Fitting a Nanobody to a Rhizobium VapC Toxin

A tryptophan, with the largest side chain a protein has, sits in a helix at our binding site. Oily helical residues surround it, and polar loops lie nearby. The target is a VapC family toxin from a type II toxin-antitoxin system of an unclassified Rhizobium, and the binder is a nanobody. Every structure and binding outcome here comes from computation, not experiment.

Target sequence: MSVIIDTNVLVRAIVQDNAEEAERAMAVLAAHEVVIPNQTFCELIWVLGRVYKLSHGELIGVVSAWSDTEGVVVDTAAVAAGLAIMKRGGDFADGIVAFEGRRMGGSVLATFDRRAARILADEGNECILV

Starting nanobody: DVQLVESGGGVVQPGGSLRLSCVASGYTDSINGMGWYRQAPGKEREKVAHILSSGYINYADSAKGRFTISRDESKNTVYLQMNSLRPEDTAAYYCRAWNFYTLKSYWGQGTLVTVSS

Modelled complex:
Amino acid sequence: MSVIIDTNVLVRAIVQDNAEEAERAMAVLAAHEVVIPNQTFCELIWVLGRVYKLSHGELIGVVSAWSDTEGVVVDTAAVAAGLAIMKRGGDFADGIVAFEGRRMGGSVLATFDRRAARILADEGNECILV
Amino acid sequence: DVQLVESGGGVVQPGGSLRLSCVASGYTDSINGMGWYRQAPGKEREKVAHILSSGYINYADSAKGRFTISRDESKNTVYLQMNSLRPEDTAAYYCRAWNFYTLKSYWGQGTLVTVSS
């Protein structure tokens, strides 16, 4: 059985604030092939960074390790795009948004964020500053 | 692999203090969380406190205000300062370490804390 994993299951397994919930989360992850949607990854990275204060390098490590884990199915091309942005110091979610938008037929990303636009453009994502 | 060695347990009167230490050795670069758990006779093991590599700290309700967890990153050592000890704190105290990537956990052998008159 292939199980779609939400953000909280991953947070509980990784951070282990609650030992009982962490054990249950890890049991689900071990017993099944799991699917991590892009939205789950984006939410996970936001929570780990903002709530638990993980460093940018640790966040890259989490995405990389979990996307490369046997039995874990991810959107490989989207995750690679997100990681490329992170490795330039950007936000994982910006890479995912640009990738998914292009896959849906978009060609230019509109954003208020000058720094994000520069990082995205360096990876070949055309942007319009609003 | 990672090895954890606890020290600092002992016998103390109610109201007393103890400081537990846990030294991690081996492949410690993979550790992202460290913490203390305890198990009293006849009870399930419970979390006392943990600290993440980021400095984020979480305490169980029973420990808040009396116990302080800290970490010496240069020595891969985590401490638990236990103040205002009560007979209910009597337990074997275990150090635990884990990483965010594989979720593998490592446990120490435990150190006994006895709080009695």

Numbering runs sequentially along each chain, without an antibody scheme. In the starting model, the binder's CDR3 loop covers the target's Ile14 and that tryptophan, Trp66, while CDR2 meets the target's Asp17, Tyr52 and Glu58. Every change is made in the binder and compared with the baseline, the best design so far.

In which direction does Tyr101→Arg push binding? Result: upward, by prediction. This CDR3 tyrosine lies against the target's Gly61, Val62 and Ala65, and arginine keeps Gly61 and Ala65 but gives up Val62. Elsewhere, the binder's Lys47 gains a hydrogen bond to the backbone of the target's Gln16, and the binder's His50 settles against that glutamine. The benefit may therefore come from a small shift in seating. Arg101 enters the baseline.

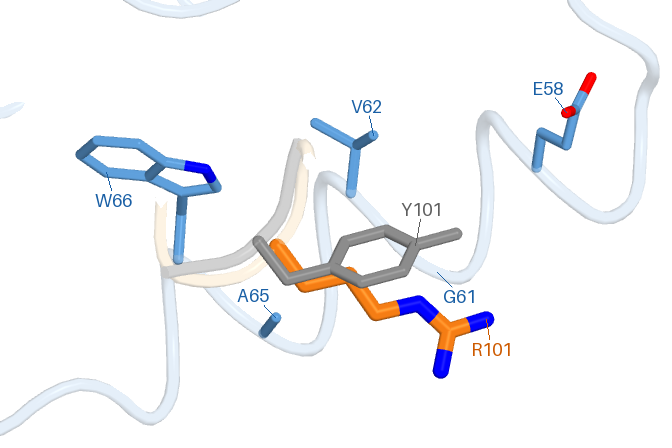
Tyr101→Arg, with the old side chain gray, the new one orange, and the target's Glu58, Gly61, Val62, Ala65 and Trp66 blue. In every panel, a dashed line is a polar contact in that particular model; the text follows the consensus of the predictions, so the two can differ.

Would the Trp98→Phe variant bind less well than the baseline? Result: yes, far less well in the prediction, which finds no reliable placement. This CDR3 tryptophan rests on the target's Gln16 and hydrogen-bonds to the backbone of its Ile14. Phenylalanine lacks the ring NH for that bond, but without a trustworthy structure we cannot say that this is the cause. Trp98 stays.

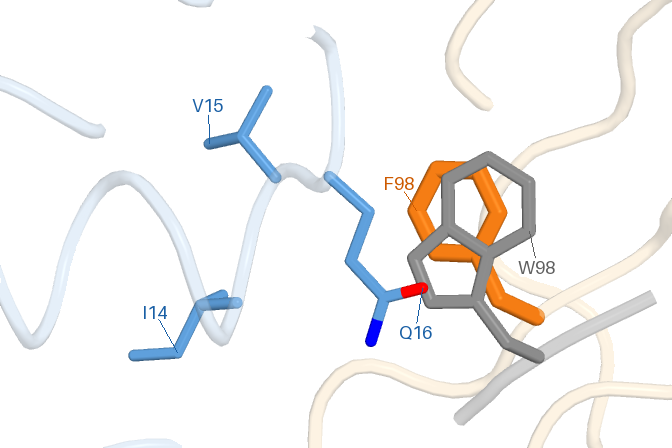
Trp98→Phe beside the target's Ile14, Val15 and Gln16.

Is Ser54→Asn worth synthesizing for tighter binding? Result: no, predicted binding is much worse, and the complex becomes uncertain. This CDR2 serine hydrogen-bonds to the backbone of the target's Tyr52 and touches its Lys53 and Leu54. Asparagine can also donate a hydrogen bond, but it is longer and may not fit so close to the backbone. The baseline stands.

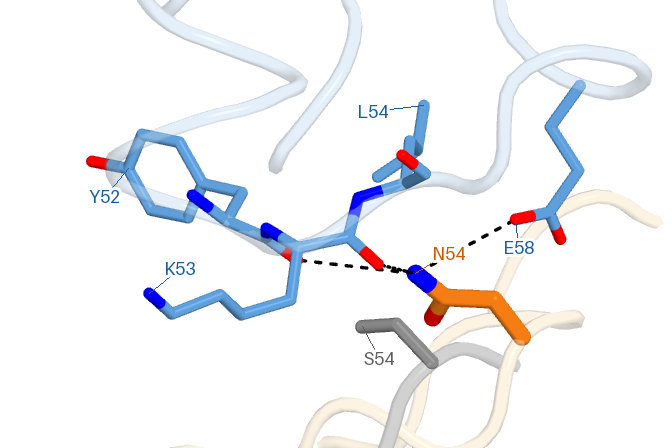
Ser54→Asn with the target's Tyr52, Lys53, Leu54 and Glu58.

Do Gly33→Ala, Trp98→Phe, Asn99→Ser and Arg101→Tyr together impair binding? Result: no, they are predicted to improve it. Phe98 trades the backbone hydrogen bond for packing against the target's Ile14 and still touches Gln16, while Tyr101 recovers the target's Val62. Positions 33 in CDR1 and 99 in CDR3 make no lasting target contact before or after. The binder's Asn32 gains a hydrogen bond to the target's Glu58, its Phe100 moves from the target's Val62 to Val15, and its His50 stops packing against the target's Asp17.

Notice that Phe98 fares badly alone yet belongs to this improvement, so its effect appears to depend on its neighbours. No single change can take the credit, and all four enter the baseline.

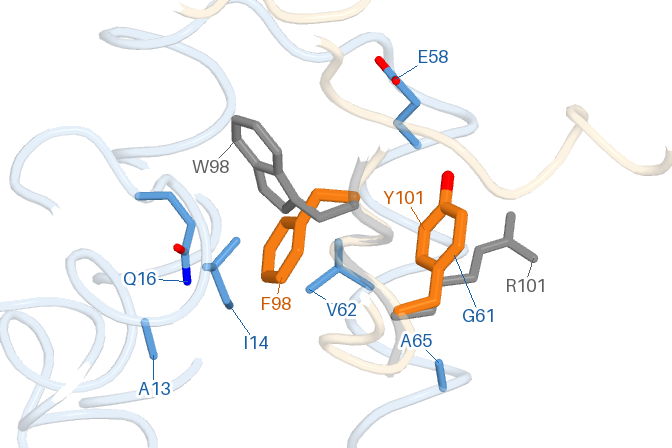
Arg101→Tyr and Trp98→Phe with the target's Ile14, Gln16, Gly61, Val62 and Ala65.

If Asn32→Arg, Leu52→Ile, Tyr56→Lys and Leu103→Ile were made, would binding suffer? Result: yes, severely by prediction, with no credible docking. In the baseline, Asn32 bonds to the target's Glu58, and CDR2's Leu52 and Tyr56 lean on the target's Tyr52, with Tyr56 also bonding to Asp17. CDR3's Leu103 nestles among the target's Ala13, Ile14, Met26 and Trp66. Positive charges near acids sound attractive, and isoleucine seems a mild swap, but both alter shape. We cannot assign blame, and the set is dropped.

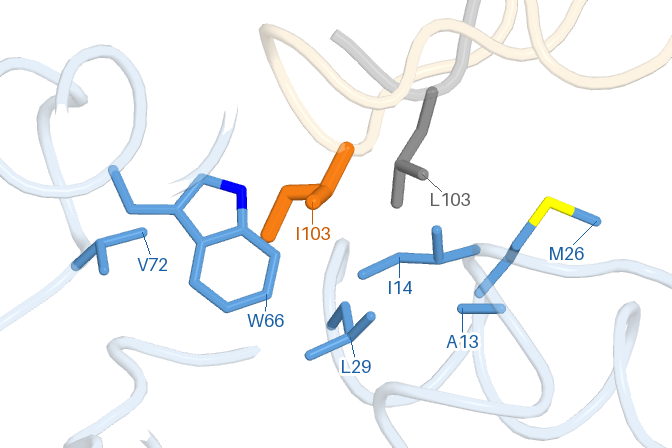
Leu103→Ile among the target's Ala13, Ile14, Met26, Leu29 and Trp66.

Should we worry that Ser54→Arg, Tyr56→Asp, Arg96→Leu and Leu103→Trp might wreck binding? Result: yes, it is predicted to worsen sharply, leaving no dependable arrangement. Leucine cannot replace the hydrogen bond from CDR3's Arg96 to the target's Gln16, and Asp56 would bring a negative charge toward the target's Asp17. Arg54 and Trp103 both add considerable bulk. Any of these could contribute, and none is kept.

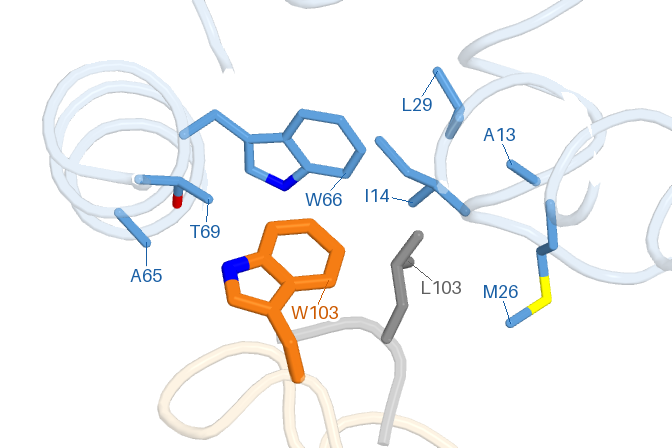
Leu103→Trp, laid onto the earlier design's pose, near the target's Ile14, Met26, Ala65 and Trp66.

Which way does Leu103→Phe move binding? Result: downward, in the model. The ring keeps leucine's partners on the target, Ala13, Ile14, Met26 and Trp66, and also reaches Leu29. The binder's Phe98 picks up the target's Met26, but its Phe100 loses Val15. Perhaps the larger side chain nudges CDR3 out of its preferred seat, since the added contact brings no predicted gain. Leu103 remains.

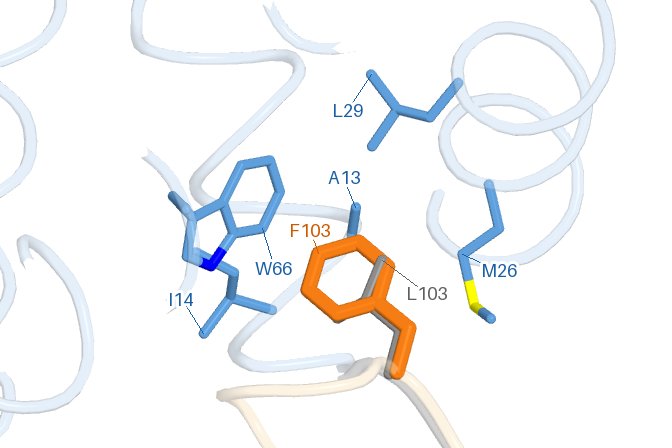
Leu103→Phe with the target's Ala13, Ile14, Met26, Leu29 and Trp66.

Would the Phe98→Leu variant bind less well than the baseline? Result: yes, less well by prediction. Leucine still touches the target's Gln16 but loses Ile14. The binder's Lys47 and His50 let go of Gln16, and its Tyr56 loses the hydrogen bond to the target's Asp17, although His50 regains packing there. A flat ring may help seat this whole target loop. We keep Phe98.

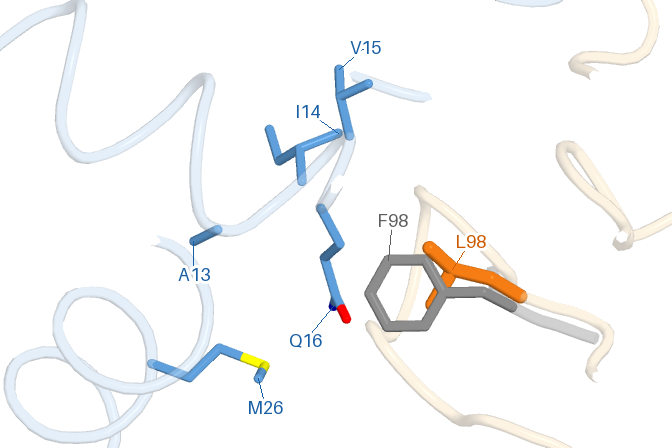
Phe98→Leu near the target's Ala13, Ile14, Val15, Gln16 and Met26.

Is a variant with His50→Tyr, Tyr56→Lys, Phe98→Val and Phe100→Val worth making? Result: no, expected binding is far poorer, and its position on the target is unresolved. The CDR2 changes replace residues that hydrogen-bond to the target's Asp17. The valines replace CDR3 rings that between them cover the target's Ile14, Val15, Gln16 and Leu54, and are probably too short for that job. The effects cannot be separated, and the baseline holds.

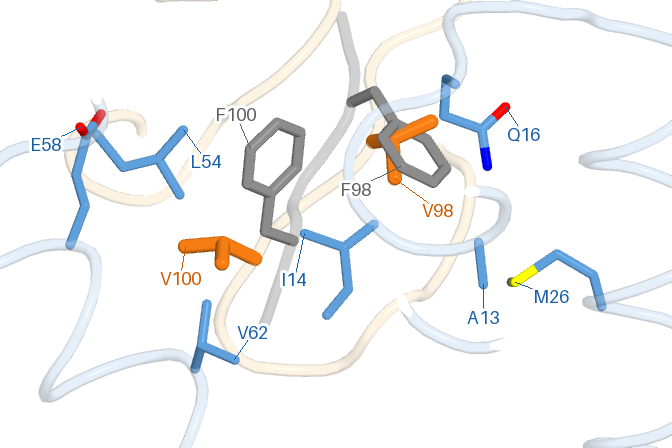
Phe100→Val and Phe98→Val with the target's Ile14, Gln16, Leu54 and Val62.

Does Phe98→Asn impair binding? Result: yes, modelled binding is impaired. Asparagine keeps the target's Gln16 and hydrogen-bonds to the Ile14 backbone, as tryptophan does, but loses the packing against Ile14. The binder's Tyr37 and His50 gain bonds to the backbones of the target's Ala19 and Gln16, respectively. Meanwhile its Asn32, Lys47 and His50 lose their respective bonds to the target's Glu58, Gln16 and Asp17. Reshuffled hydrogen bonds apparently do not make up for the ring, so Phe98 stays.

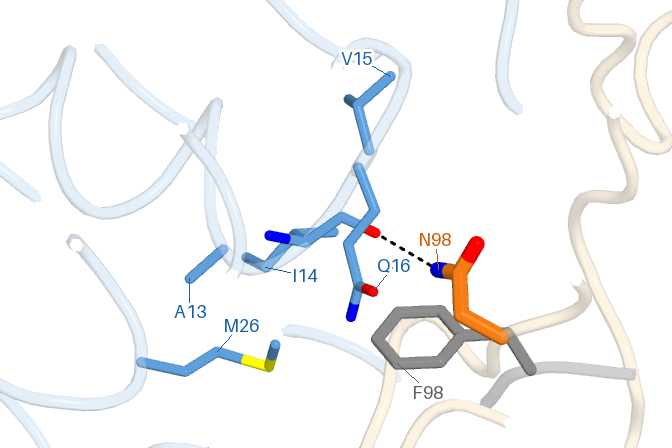
Phe98→Asn beside the target's Ile14, Val15 and Gln16.

With Asn32→His, Ser53→Asn, Asn58→Asp and Tyr101→Met, would binding suffer? Result: yes, heavily in the prediction, with no convincing complex. The binder's Asn32 and Ser53 both hydrogen-bond to the target's Glu58, and both change shape here. The binder's Asn58, in CDR2, touches the target's Asp17, so an aspartate there risks repulsion. Methionine also removes the ring lying along the target's helix. The cause stays open, and we discard the set.

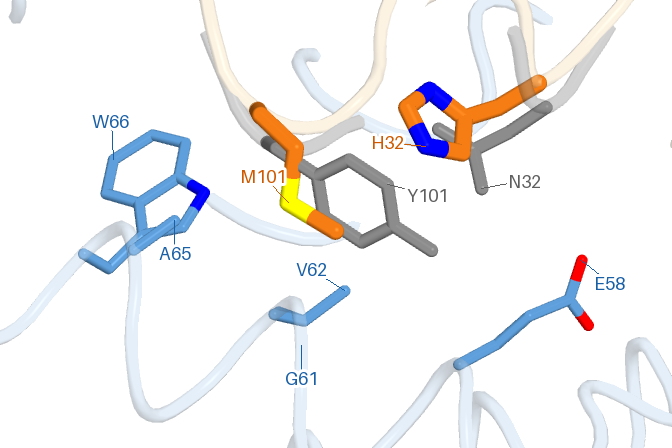
Tyr101→Met and Asn32→His with the target's Glu58, Gly61, Val62 and Ala65.

Is Phe100→His cause for concern? Result: yes, binding is predicted to weaken. Histidine keeps the contacts with the target's Ile14 and Leu54, along with the hydrogen bond from the binder's backbone to the target's Trp66, but it loses Val15. A smaller, more polar ring plausibly suits this oily patch less well. Phe100 is retained.

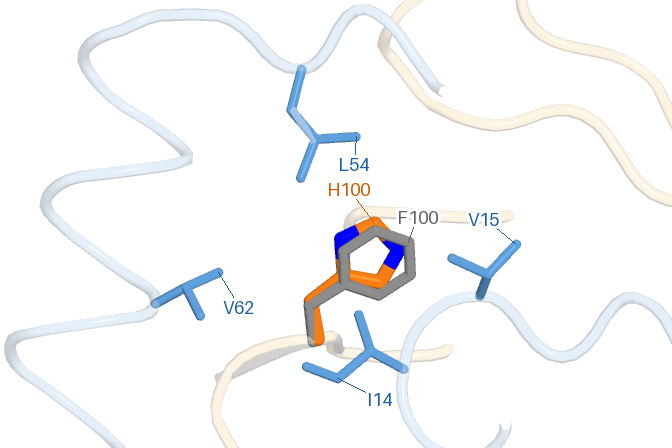
Phe100→His with the target's Ile14, Val15, Leu54 and Val62.

In which direction does Ser54→Glu push binding? Result: steeply downward by prediction, with no settled binding position. The target's neighbouring Lys53 might seem to invite an acid. But glutamate is longer than serine and cannot donate its hydrogen bond to the backbone of the target's Tyr52. Taken with the asparagine result, this suggests a spot with room only for something small. Ser54 stays.

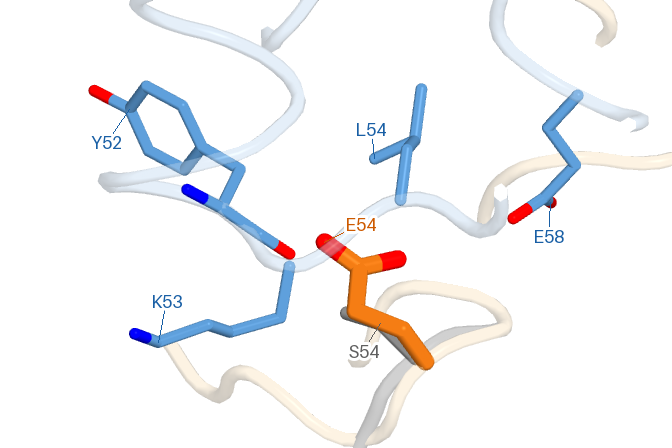
Ser54→Glu, laid onto the earlier design's pose, with the target's Tyr52, Lys53, Leu54 and Glu58.

Would a variant with Ser53→Arg, Tyr56→Asn, Phe98→Trp and Tyr101→Phe bind less well? Result: yes, the model ranks it far lower and cannot place it with confidence. The CDR3 changes keep aromatic rings facing the target's Ile14 and Val62. The CDR2 changes are more drastic, replacing the short hydrogen-bond donor to the target's Glu58 and the ring spanning its Asp17 and Tyr52. They are plausible but unproven causes, and nothing carries forward.

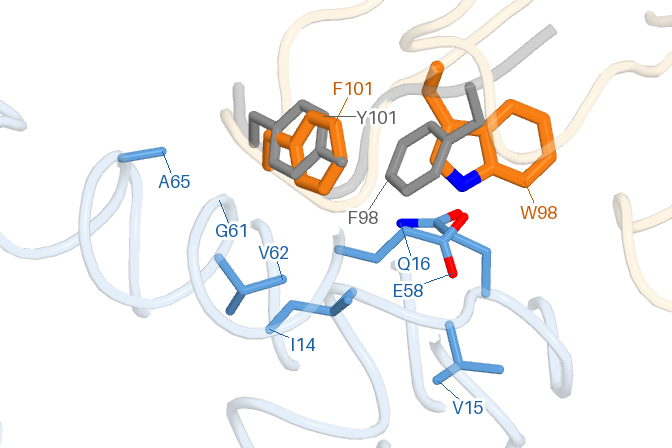
Tyr101→Phe and Phe98→Trp with the target's Ile14, Gln16, Gly61, Val62 and Ala65.

Are Asn58→Tyr, Phe98→Met, Phe100→Ser and Tyr101→Thr worth synthesizing together? Result: no, computed binding falls a long way, and no reliable structure emerges. CDR3 gives up the rings that cover the target's Ile14, Leu54 and Val62, while CDR2 gains bulk beside the target's Asp17. Lost hydrophobic cover is a reasonable guess, though no change is isolated. The baseline is unchanged.

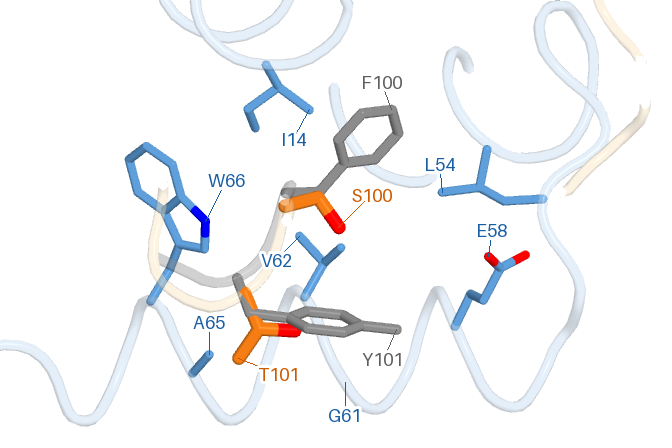
Phe100→Ser and Tyr101→Thr, laid onto the earlier design's pose, near the target's Ile14, Leu54, Val62 and Trp66.

Do Ser30→Arg, Tyr56→Asn, Phe98→Trp and Tyr101→Ile impair binding? Result: yes, predicted binding declines. Position 30 in CDR1 has no persistent target contact either way. Asn56 keeps the target's Tyr52 but loses Asp17, and Ile101 keeps the target's Gly61 and Ala65 but loses Val62. Trp98 exchanges packing against the target's Ile14 for the backbone hydrogen bond, and the binder's His50 shifts its packing from the target's Gln16 to Asp17. These losses may add up, and the set is not adopted.

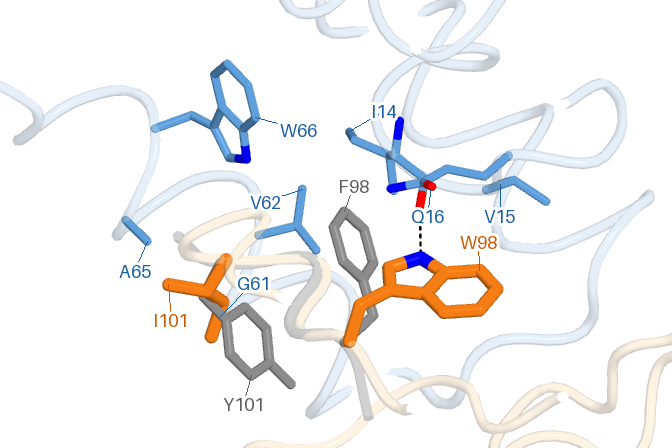
Tyr101→Ile and Phe98→Trp with the target's Ile14, Gln16, Gly61, Val62 and Ala65.

The best design overall is thus the baseline that carries Gly33→Ala, Trp98→Phe and Asn99→Ser, with position 101 back at its original tyrosine. It is predicted to bind far better than the start, through a confidently modelled interface.

Final nanobody: DVQLVESGGGVVQPGGSLRLSCVASGYTDSINAMGWYRQAPGKEREKVAHILSSGYINYADSAKGRFTISRDESKNTVYLQMNSLRPEDTAAYYCRAFSFYTLKSYWGQGTLVTVSS

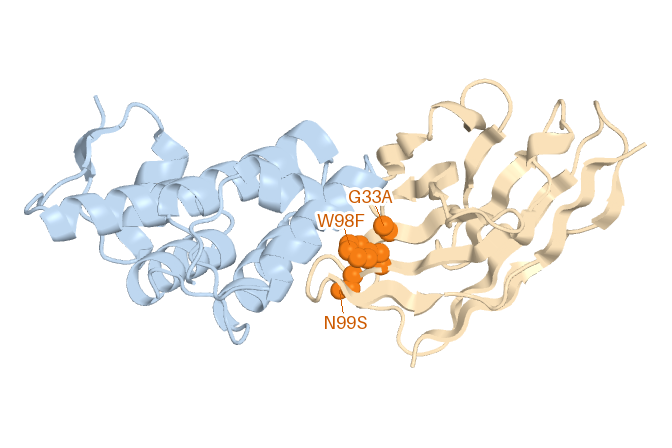
The whole final complex, with the target pale blue, the binder pale orange, and side chains that differ from the start as orange spheres.

So what does this target want? On its oily surface, the predictions favor hydrophobic CDR3 side chains of the proper size: Leu103 beside the target's Met26 and Trp66, and Phe100 over its Ile14, Val15 and Leu54. They favor an aromatic ring at binder position 98, with phenylalanine succeeding in the company of Ala33, Ser99 and Tyr101. Position 101, along the target's Gly61 to Ala65, accepts tyrosine or arginine, depending on context.

On the polar side, the predictions favor a small Ser54 against the backbone of the target's Tyr52. The best model also has the binder's Asn32 and Ser53 bonding to the target's Glu58, and Lys47, His50, Tyr56 and Arg96 holding the target's Gln16 and Asp17, though none of these is changed alone. The predictions discourage enlarging position 54 or 103, removing the ring at 98, making 100 more polar and, less certainly, placing acids near the target's Asp17.